# Side-chain replacements in a minibinder against an Oligoflexus RusA family protein

The target is a RusA family crossover junction endodeoxyribonuclease from Oligoflexus.

Target sequence: MKRSPARNADRAQINVERQSVDTTKFTIPIEPEGKKEARRTRGGHVFKHPDTRKRMDEIAESICSQYQGELLRGPLQVLIVAYRSRPKSKPKAVYVDVKPDWDNISKLVCDAATQSGVLWDDDCQIVDGRSIKLYAPPGEPGWIELFVRRHPAATLSKQAAAVSTEALWDTMYVA

Starting binder: MDEELTEEEARRNEETLERVLIVFQAANDAAAAGPDGREEVRSLVEEMRSLLPRITDWFYRTLTEGILERFAE

In silico complex, binder last:
């Protein structure tokens, strides 16, 4: 690996200015269920399933009660772990490969986090997110874990863009 | 160093997480045996904890730490 002495100081400054990034954890004691299908009344009217609204409200309240920091701004990384209660028919399964769908759970959690008003402005801030579906320990109810941190590379990317090839050429001619 | 971490690092992280999840299930099974499984749970949790230094990816490390926190009590 080759390094010039003058450019090493600039690279070191860029690396040193990387922000310290803490991960915030939320333990949400809500079974990771998907949206329930719309229900029909005896008159044939269709309405939204109240369980989905209740779950979103419960998740939002759980986040609000656990978070004491400032609103997170800028690009975020998010991990969602959905622990589903384990059915007796699947004593050994590691992954949950049945409904609810991975994306439905993620959308519910992220919408609820936005609804809480305390964590982030909008889930569009999530530039890098994953979720995974696992089974809870036998005999225990399911739950959700949400992990959030500011994306550590966002500040580095701004620093790297500021030290462009064109800017380096200008600096070299002065020196 | 940083550019050489992509493929080998990703492989190590993936393989290590797979082992963590297998041990996690075994620990859950041992915990379901109540007091009779307590020593096995302790051994399996220690195995998961010993794997943590091999994980550098934030997603995989955060997941593993969350699992370990479940067994802290």
């Amino acid at each position: 690996m080759k390094r010039s002495p003058a450019r090493n100081a600039d690279r070191a400054q860029i690396n040193v200015e990387r922000q310290s990034v803490d991960t915030t954890k939320f333990t949400i004691p809500i079974e990771p269920e998907g949206k329930k299908e719309a229900r029909r009344t005896r008159g044939g009217h269709v309405f939204k399933h109240p369980d989905t609204r209740k779950r979103m409200d419960e998740i939002a309240e759980s986040i609000c009660s656990q978070y004491q920091g400032e609103l997170l701004r800028g690009p975020l990384q998010v991990l969602i772990v959905a622990y589903r209660s384990r059915p007796k028919s699947k004593p050994k399964a590691v992954y949950v490969d049945v409904k609810p769908d991975w994306d439905n759970i993620s959308k519910l959690v992220c919408d609820a986090a936005t609804q809480s008003g305390v964590l982030w402005d909008d889930d569009c801030q999530i530039v890098d997110g994953r979720s995974i579906k696992l089974y809870a320990p036998p005999g225990e109810p399911g739950w959700i874990e949400l992990f959030v941190r500011r994306h550590p590379a966002a500040t580095l990317s701004k620093q790297a863009a500021a030290v462009s090839t064109e800017a380096l050429w200008d600096t070299m001619y002065v020196a | 160093m940083d550019e050489e971490l992509t493929e080998e690092e990703a492989r190590r992280n993936e393989e290590t997480l797979e082992r963590v999840l297998i041990v996690f299930q075994a620990a859950n099974d041992a915990a379901a045996a109540g007091p009779d499984g307590r020593e096995e749970v302790r051994s399996l949790v220690e195995e998961m904890r010993s794997l943590l230094p091999r994980i550098t990816d934030w997603f995989y490390r955060t997941l593993t730490e969350g699992i370990l926190e479940r067994f802290a009590e």

Every structure and binding effect described here was predicted by computation, not measured.

## Leu21 to Met, Phe24 to Arg, Asp29 to Ala

The predicted effect of these three helix 1 replacements on binding was neutral, so the starting design remained the parent. Arg24 kept phenylalanine's contact with target Tyr83 and added a hydrogen bond to the Tyr135 backbone. However, Met21 lost target Tyr95, Ala29 gave up a salt bridge to Lys92, and binder Asn28 and Ala32 left Pro138. Gains and losses may have cancelled.

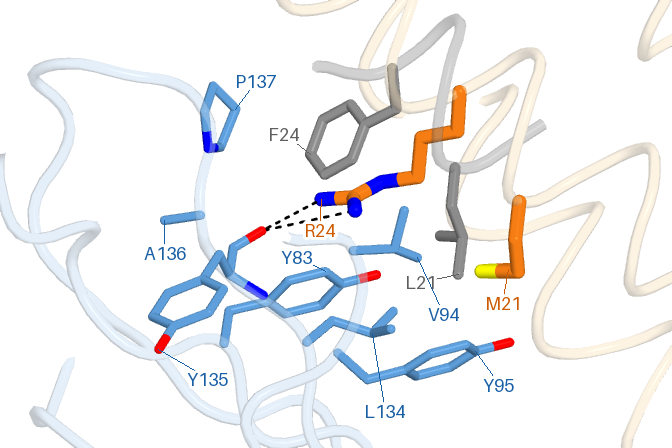
Leu21 to Met and Phe24 to Arg near target Tyr83, Val94, Tyr95 and Tyr135, with old side chains gray, new ones orange and target residues blue. In every panel, a dashed line is a polar contact in that particular model; a bond that most other predictions lack is treated as absent in the text.

## Phe24 to Arg, Asn28 to Leu, Phe59 to Glu

This variant's predicted affinity was far lower than the parent's, and it could not be placed reliably on the target. Binder Asn28 had rested on target Pro137 and Pro138, and Phe59, in helix 3, on Leu79, Asp128, Gly129 and Arg130. Burying a carboxylate there could be costly, though the three replacements could not be separated.

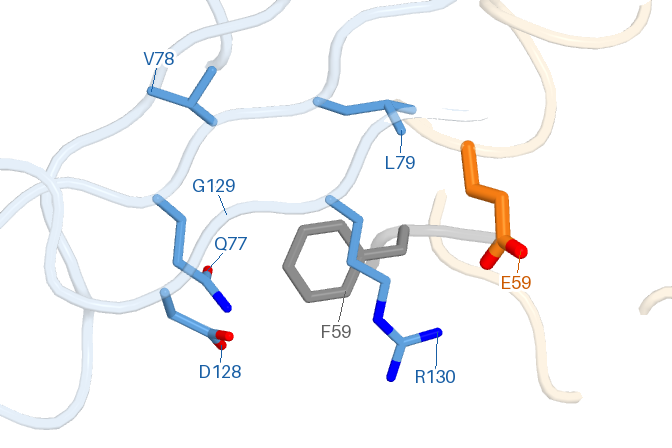
Phe59 to Glu, overlaid on the parent's pose near target Leu79, Asp128 and Arg130.

## Phe24 to Arg

Alone, this replacement was predicted to be highly beneficial, and the variant became the parent. Arg24 again lay against target Tyr83 and hydrogen-bonded to the Tyr135 backbone, although binder Asn28 lost Pro138. Arginine probably suits this spot because it can pack against a ring while donating a hydrogen bond. Its companion replacements had apparently masked that benefit in the earlier variants.

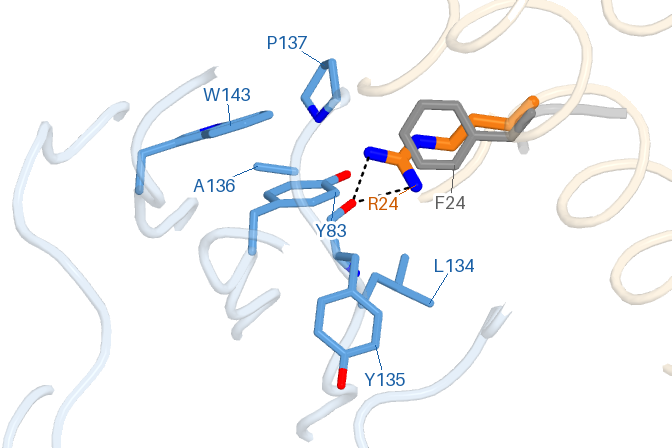
Phe24 to Arg beside target Tyr83 and Tyr135.

## Phe59 to Gln

The Gln59 variant was expected to bind far less tightly than the parent. No dependable binding arrangement emerged. The binder's phenylalanine had covered target Leu79 and the stretch from Asp128 to Arg130, and a flexible polar amide is probably a poor substitute for that broad, nonpolar ring.

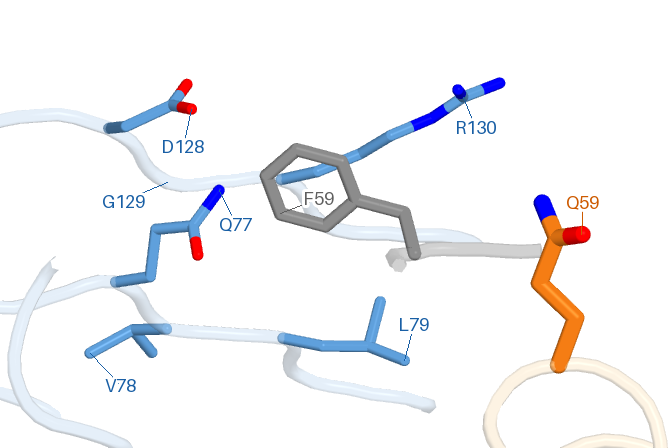
Phe59 to Gln, overlaid on the parent's pose near target Leu79, Gly129 and Arg130.

## Asp29 to Tyr

With tyrosine introduced here, predicted binding weakened sharply. In this parent, Asp29 only grazed target Pro138, whereas Tyr29 pressed against Pro91, Lys92 and Pro138. But the binder shifted, Arg24 lost its hydrogen bond to target Tyr135, and binder Gln25 lost its hold on Lys92. The bulky ring seems to have displaced more useful contacts than it made.

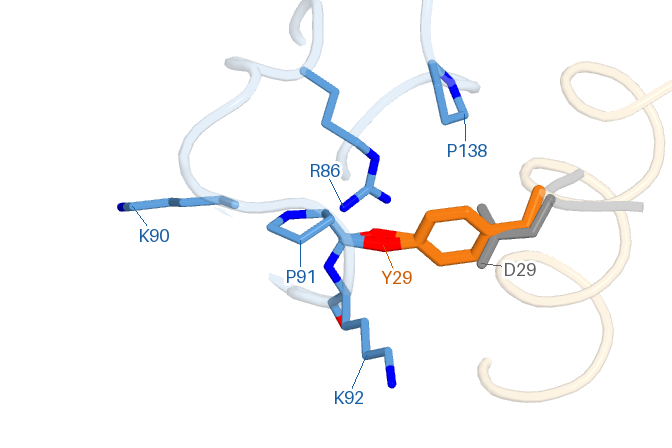
Asp29 to Tyr near target Pro91, Lys92 and Pro138.

## Leu21 to Asp, Phe59 to Met, Glu69 to Asp

The computed effect of this combination was strongly unfavorable. The model gave no trustworthy complex. Asp21 put a charge where leucine had met target Val94, Tyr95 and Leu134, Met59 removed the aromatic ring, and Asp69 shortened a side chain that had paired with target Lys25. Any of them could have contributed.

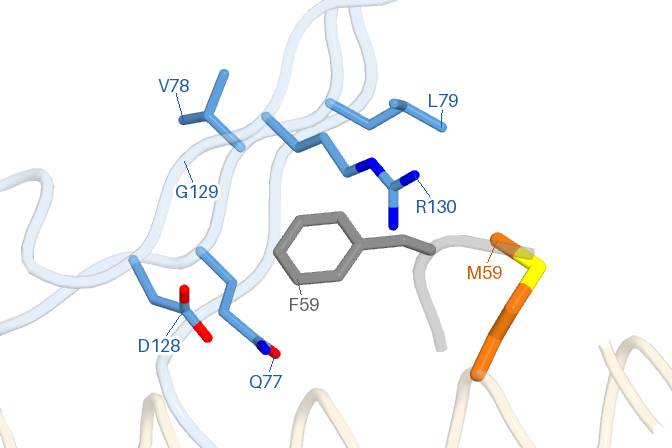
Phe59 to Met, overlaid on the parent's pose near target Leu79, Gly129 and Arg130.

## Gln25 to Leu

Predicted affinity for this variant fell far below the parent's. Binder Gln25 had hydrogen-bonded to target Arg86 and the Lys92 backbone. Leucine still touched Lys92 but could make neither bond, and binder Tyr60 also lost its packing against Arg130. The polar amide therefore seems to matter more here than bulk.

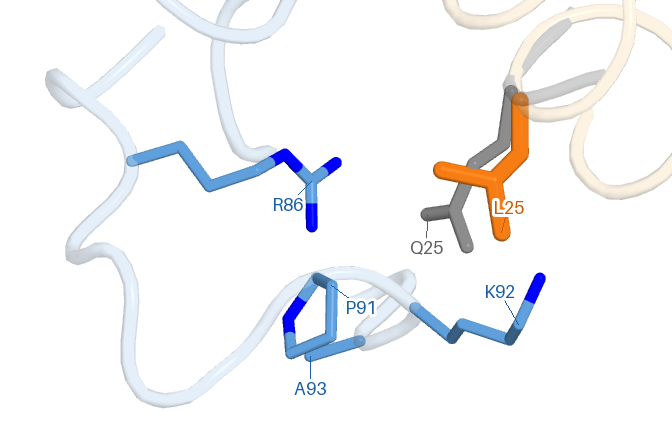
Gln25 to Leu near target Arg86 and Lys92, with the parent overlaid on the variant's pose.

## Thr62 to Tyr

The prediction judged this helix 3 replacement severely detrimental. The binder's position on the target became uncertain. Thr62 had fitted against target Leu79 and Phe147, both on strands, and there was probably too little room between helix and sheet for a tyrosine ring.

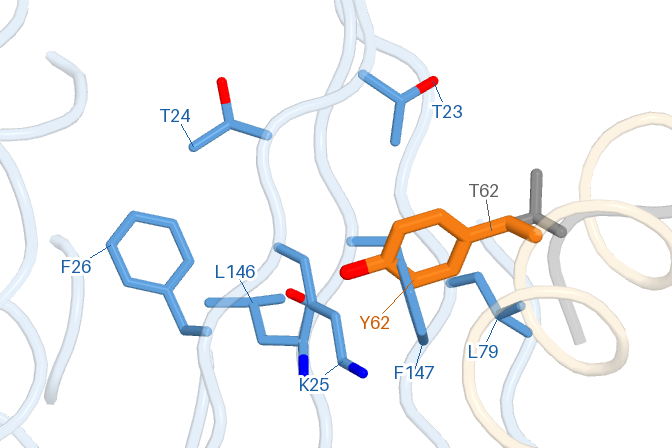
Thr62 to Tyr, overlaid on the parent's pose near target Leu79 and Phe147.

## Arg24 to Ile

The Ile24 variant was modelled as binding far more weakly than the parent, with no convincing docked structure. Isoleucine cannot supply arginine's hydrogen bond to the target's Tyr135 backbone. The original phenylalanine could not either, yet it did pack against Tyr83, so a short, branched side chain may also fit that ring poorly.

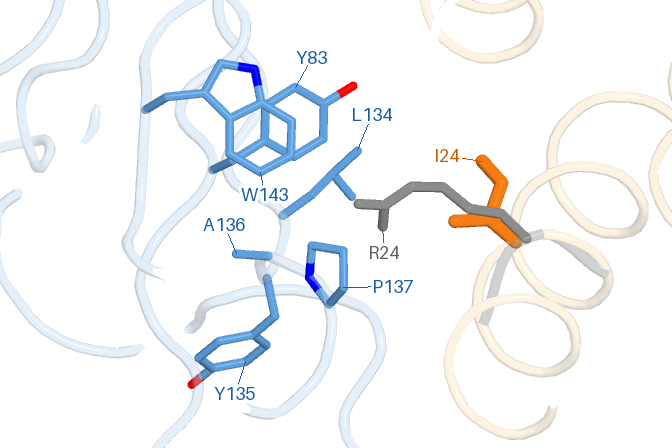
Arg24 to Ile, overlaid on the parent's pose near target Tyr83 and Tyr135.

## Glu18 to Asp, Asp57 to Ile, Gly66 to Ser

When these three were introduced, predicted binding improved, and the variant became the parent. Gly66, in helix 3, had only skimmed target Lys25, Glu145 and Phe147. Ser66 hydrogen-bonded to the first two and packed against the third, while binder Leu63 gained Leu134.

A small hydroxyl that can both accept and donate suits such oppositely charged neighbors. Asp18 merely brushed target Tyr95, and loop residue 57 made no lasting contact before or after. Serine is thus the likeliest contributor, but it was not tested alone.

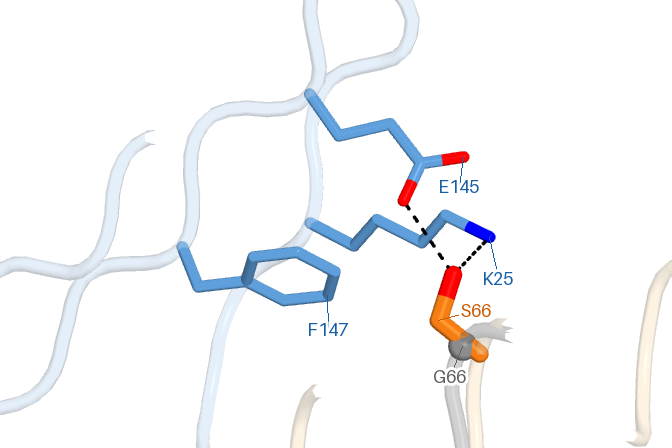
Gly66 to Ser among target Lys25, Glu145 and Phe147.

## Gln25 to Asn, Trp58 to Gly, Phe59 to Pro

These replacements had a strongly negative predicted effect on binding. Asn25 kept glutamine's hydrogen-bond partners and added the target's Ala93 backbone. Trp58, however, had hydrogen-bonded to target Thr23 and spread across Gln77, Val78, Leu79, Phe147 and Arg149, all of which Gly58 abandoned. Pro59 retained only Leu79, the binder moved, and its Leu63 left target Ile132. Losing both rings probably dominated, and glycine and proline may also have destabilized the helix.

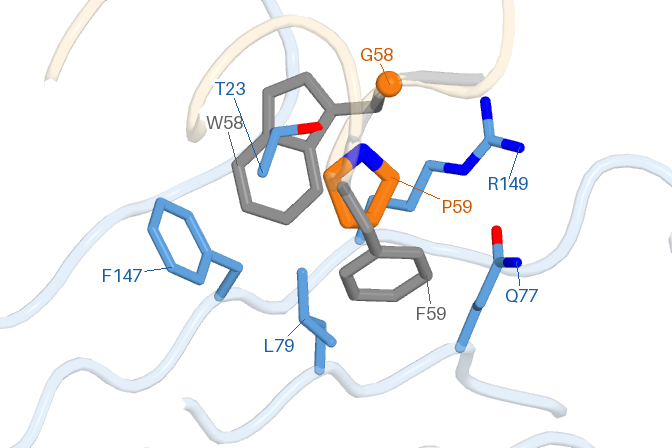
Trp58 to Gly and Phe59 to Pro near target Thr23, Leu79 and Phe147, with the parent overlaid on the variant's pose.

## Asn28 to Gln, Glu69 to Ile, Arg70 to Ala

Compared with the parent, this variant had much lower computed affinity. Gln28 stayed on target Pro137 and gained a hydrogen bond to Arg86. But Ile69 forfeited the salt bridge to target Lys25, and Ala70 lost both a salt bridge to Glu140 and packing against Trp143. Binder Gln25 also lost its Lys92 backbone bond, and Leu63 left Leu134. The missing charge pairs plausibly outweighed the new bond.

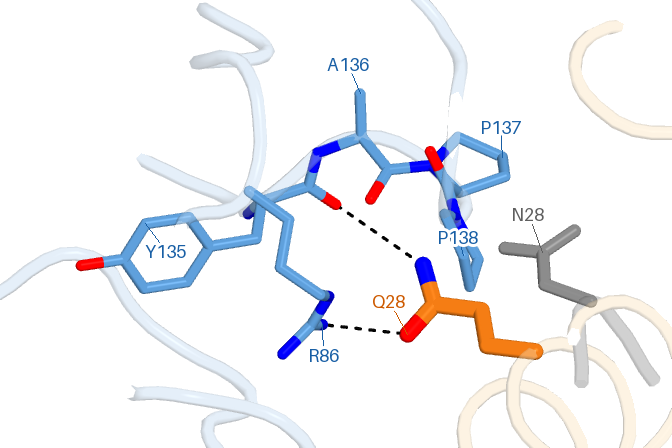
Asn28 to Gln near target Arg86 and Pro137.

## Leu21 to Phe, Gln25 to Leu, Ser66 to Asp

The predicted verdict on this trio was a large loss of binding. Phe21 kept leucine's partners, while Leu25 again dropped two hydrogen bonds. Asp66 formed a salt bridge with target Lys25 but sat near the like-charged Glu145. Binder Arg70 switched from Glu140 to Glu145, and Leu63 lost Ile132 and Leu134. Leu25 had been damaging alone, so the cost of the other two remained unclear.

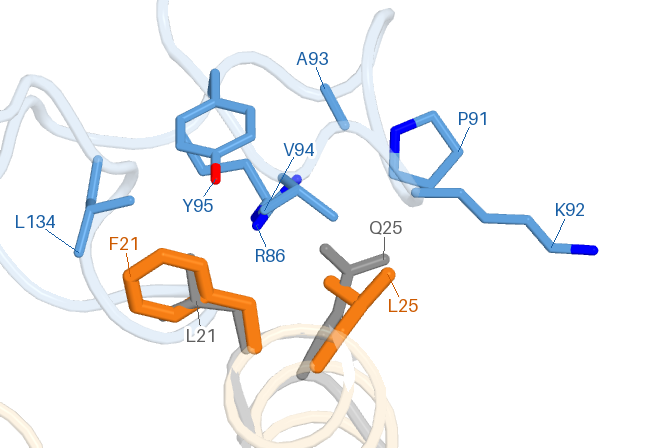
Leu21 to Phe and Gln25 to Leu near target Arg86, Lys92, Val94 and Tyr95.

## Phe59 to Gln in the Ser66 parent

This variant was predicted to bind much less tightly than its parent. Once more, it could not be positioned with confidence. The added contacts at binder Ser66 apparently could not make up for removing the ring from target Leu79 and Gly129.

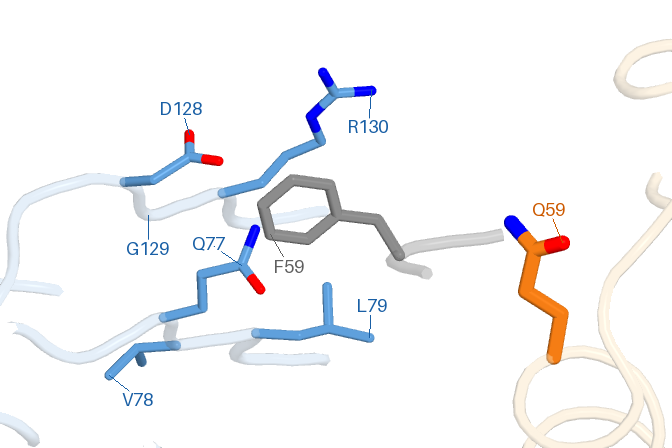
Phe59 to Gln, overlaid on the parent's pose near target Leu79, Asp128 and Gly129.

## Asp29 to Tyr in the Ser66 parent

Introducing tyrosine into this parent greatly weakened predicted binding. Asp29 had lightly touched target Pro138, but Tyr29 found no stable partner as the binder shifted. Binder Leu21 left target Val94 and Leu134, and Arg24 left Tyr83, while Thr56 gained a backbone hydrogen bond to the target's terminal Ala175. Both Tyr29 variants thus disturbed helix 1, suggesting that the ring is hard to accommodate.

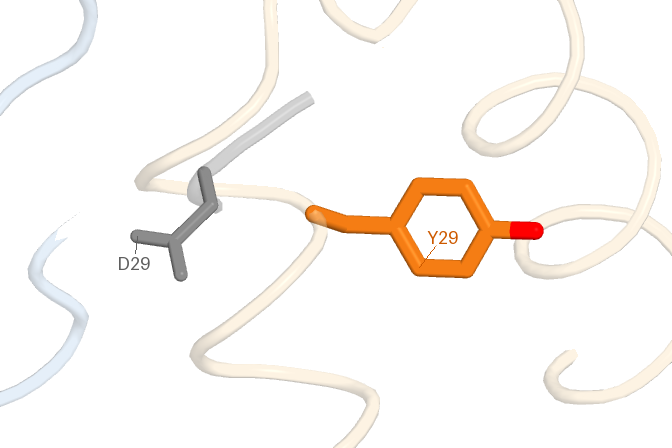
Asp29 to Tyr, with the parent overlaid on the variant's pose and no target residue close enough to draw.

## What this target wants from a binder

The best design carried Glu18 to Asp, Phe24 to Arg, Asp57 to Ile and Gly66 to Ser. It was predicted to bind far better than the starting design, with a confidently modelled interface.

Final binder: MDEELTEEEARRNEETLDRVLIVRQAANDAAAAGPDGREEVRSLVEEMRSLLPRITIWFYRTLTESILERFAE

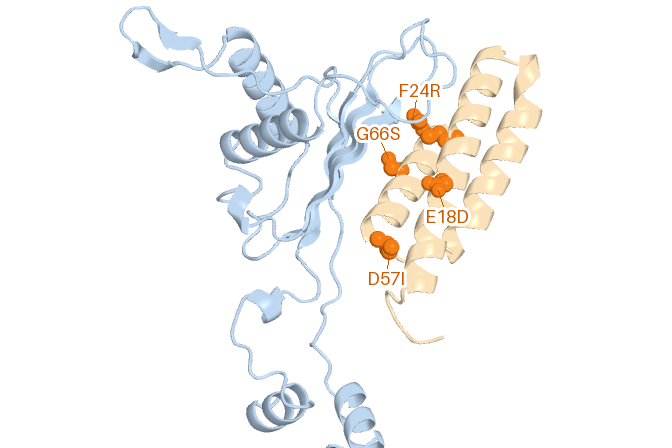
The final complex, with the target pale blue, the binder pale orange and side chains that differ from the start as orange spheres.

On helix 3, the predictions favor aromatic Trp58 and Phe59 over the target surface around Leu79, with compact Thr62 and nonpolar Leu63 alongside. Further on, they favor a small hydroxyl at 66 between target Lys25 and Glu145, an acid at 69 for Lys25, and a base at 70 for Glu140. The evidence for 58, 66, 69 and 70 came from combined replacements, and Leu63 was never varied.

On helix 1, they favor a nonpolar residue at 21 against target Val94, Tyr95 and Leu134, and an amide at 25 for Arg86 and the Lys92 backbone. Arginine at 24, packing on target Tyr83 and bonding to the Tyr135 backbone, was the clearest single gain.

They argue against tyrosine at binder positions 29 or 62, glutamine in place of Phe59, and aliphatic replacements that strip the hydrogen bonds from 24 or 25.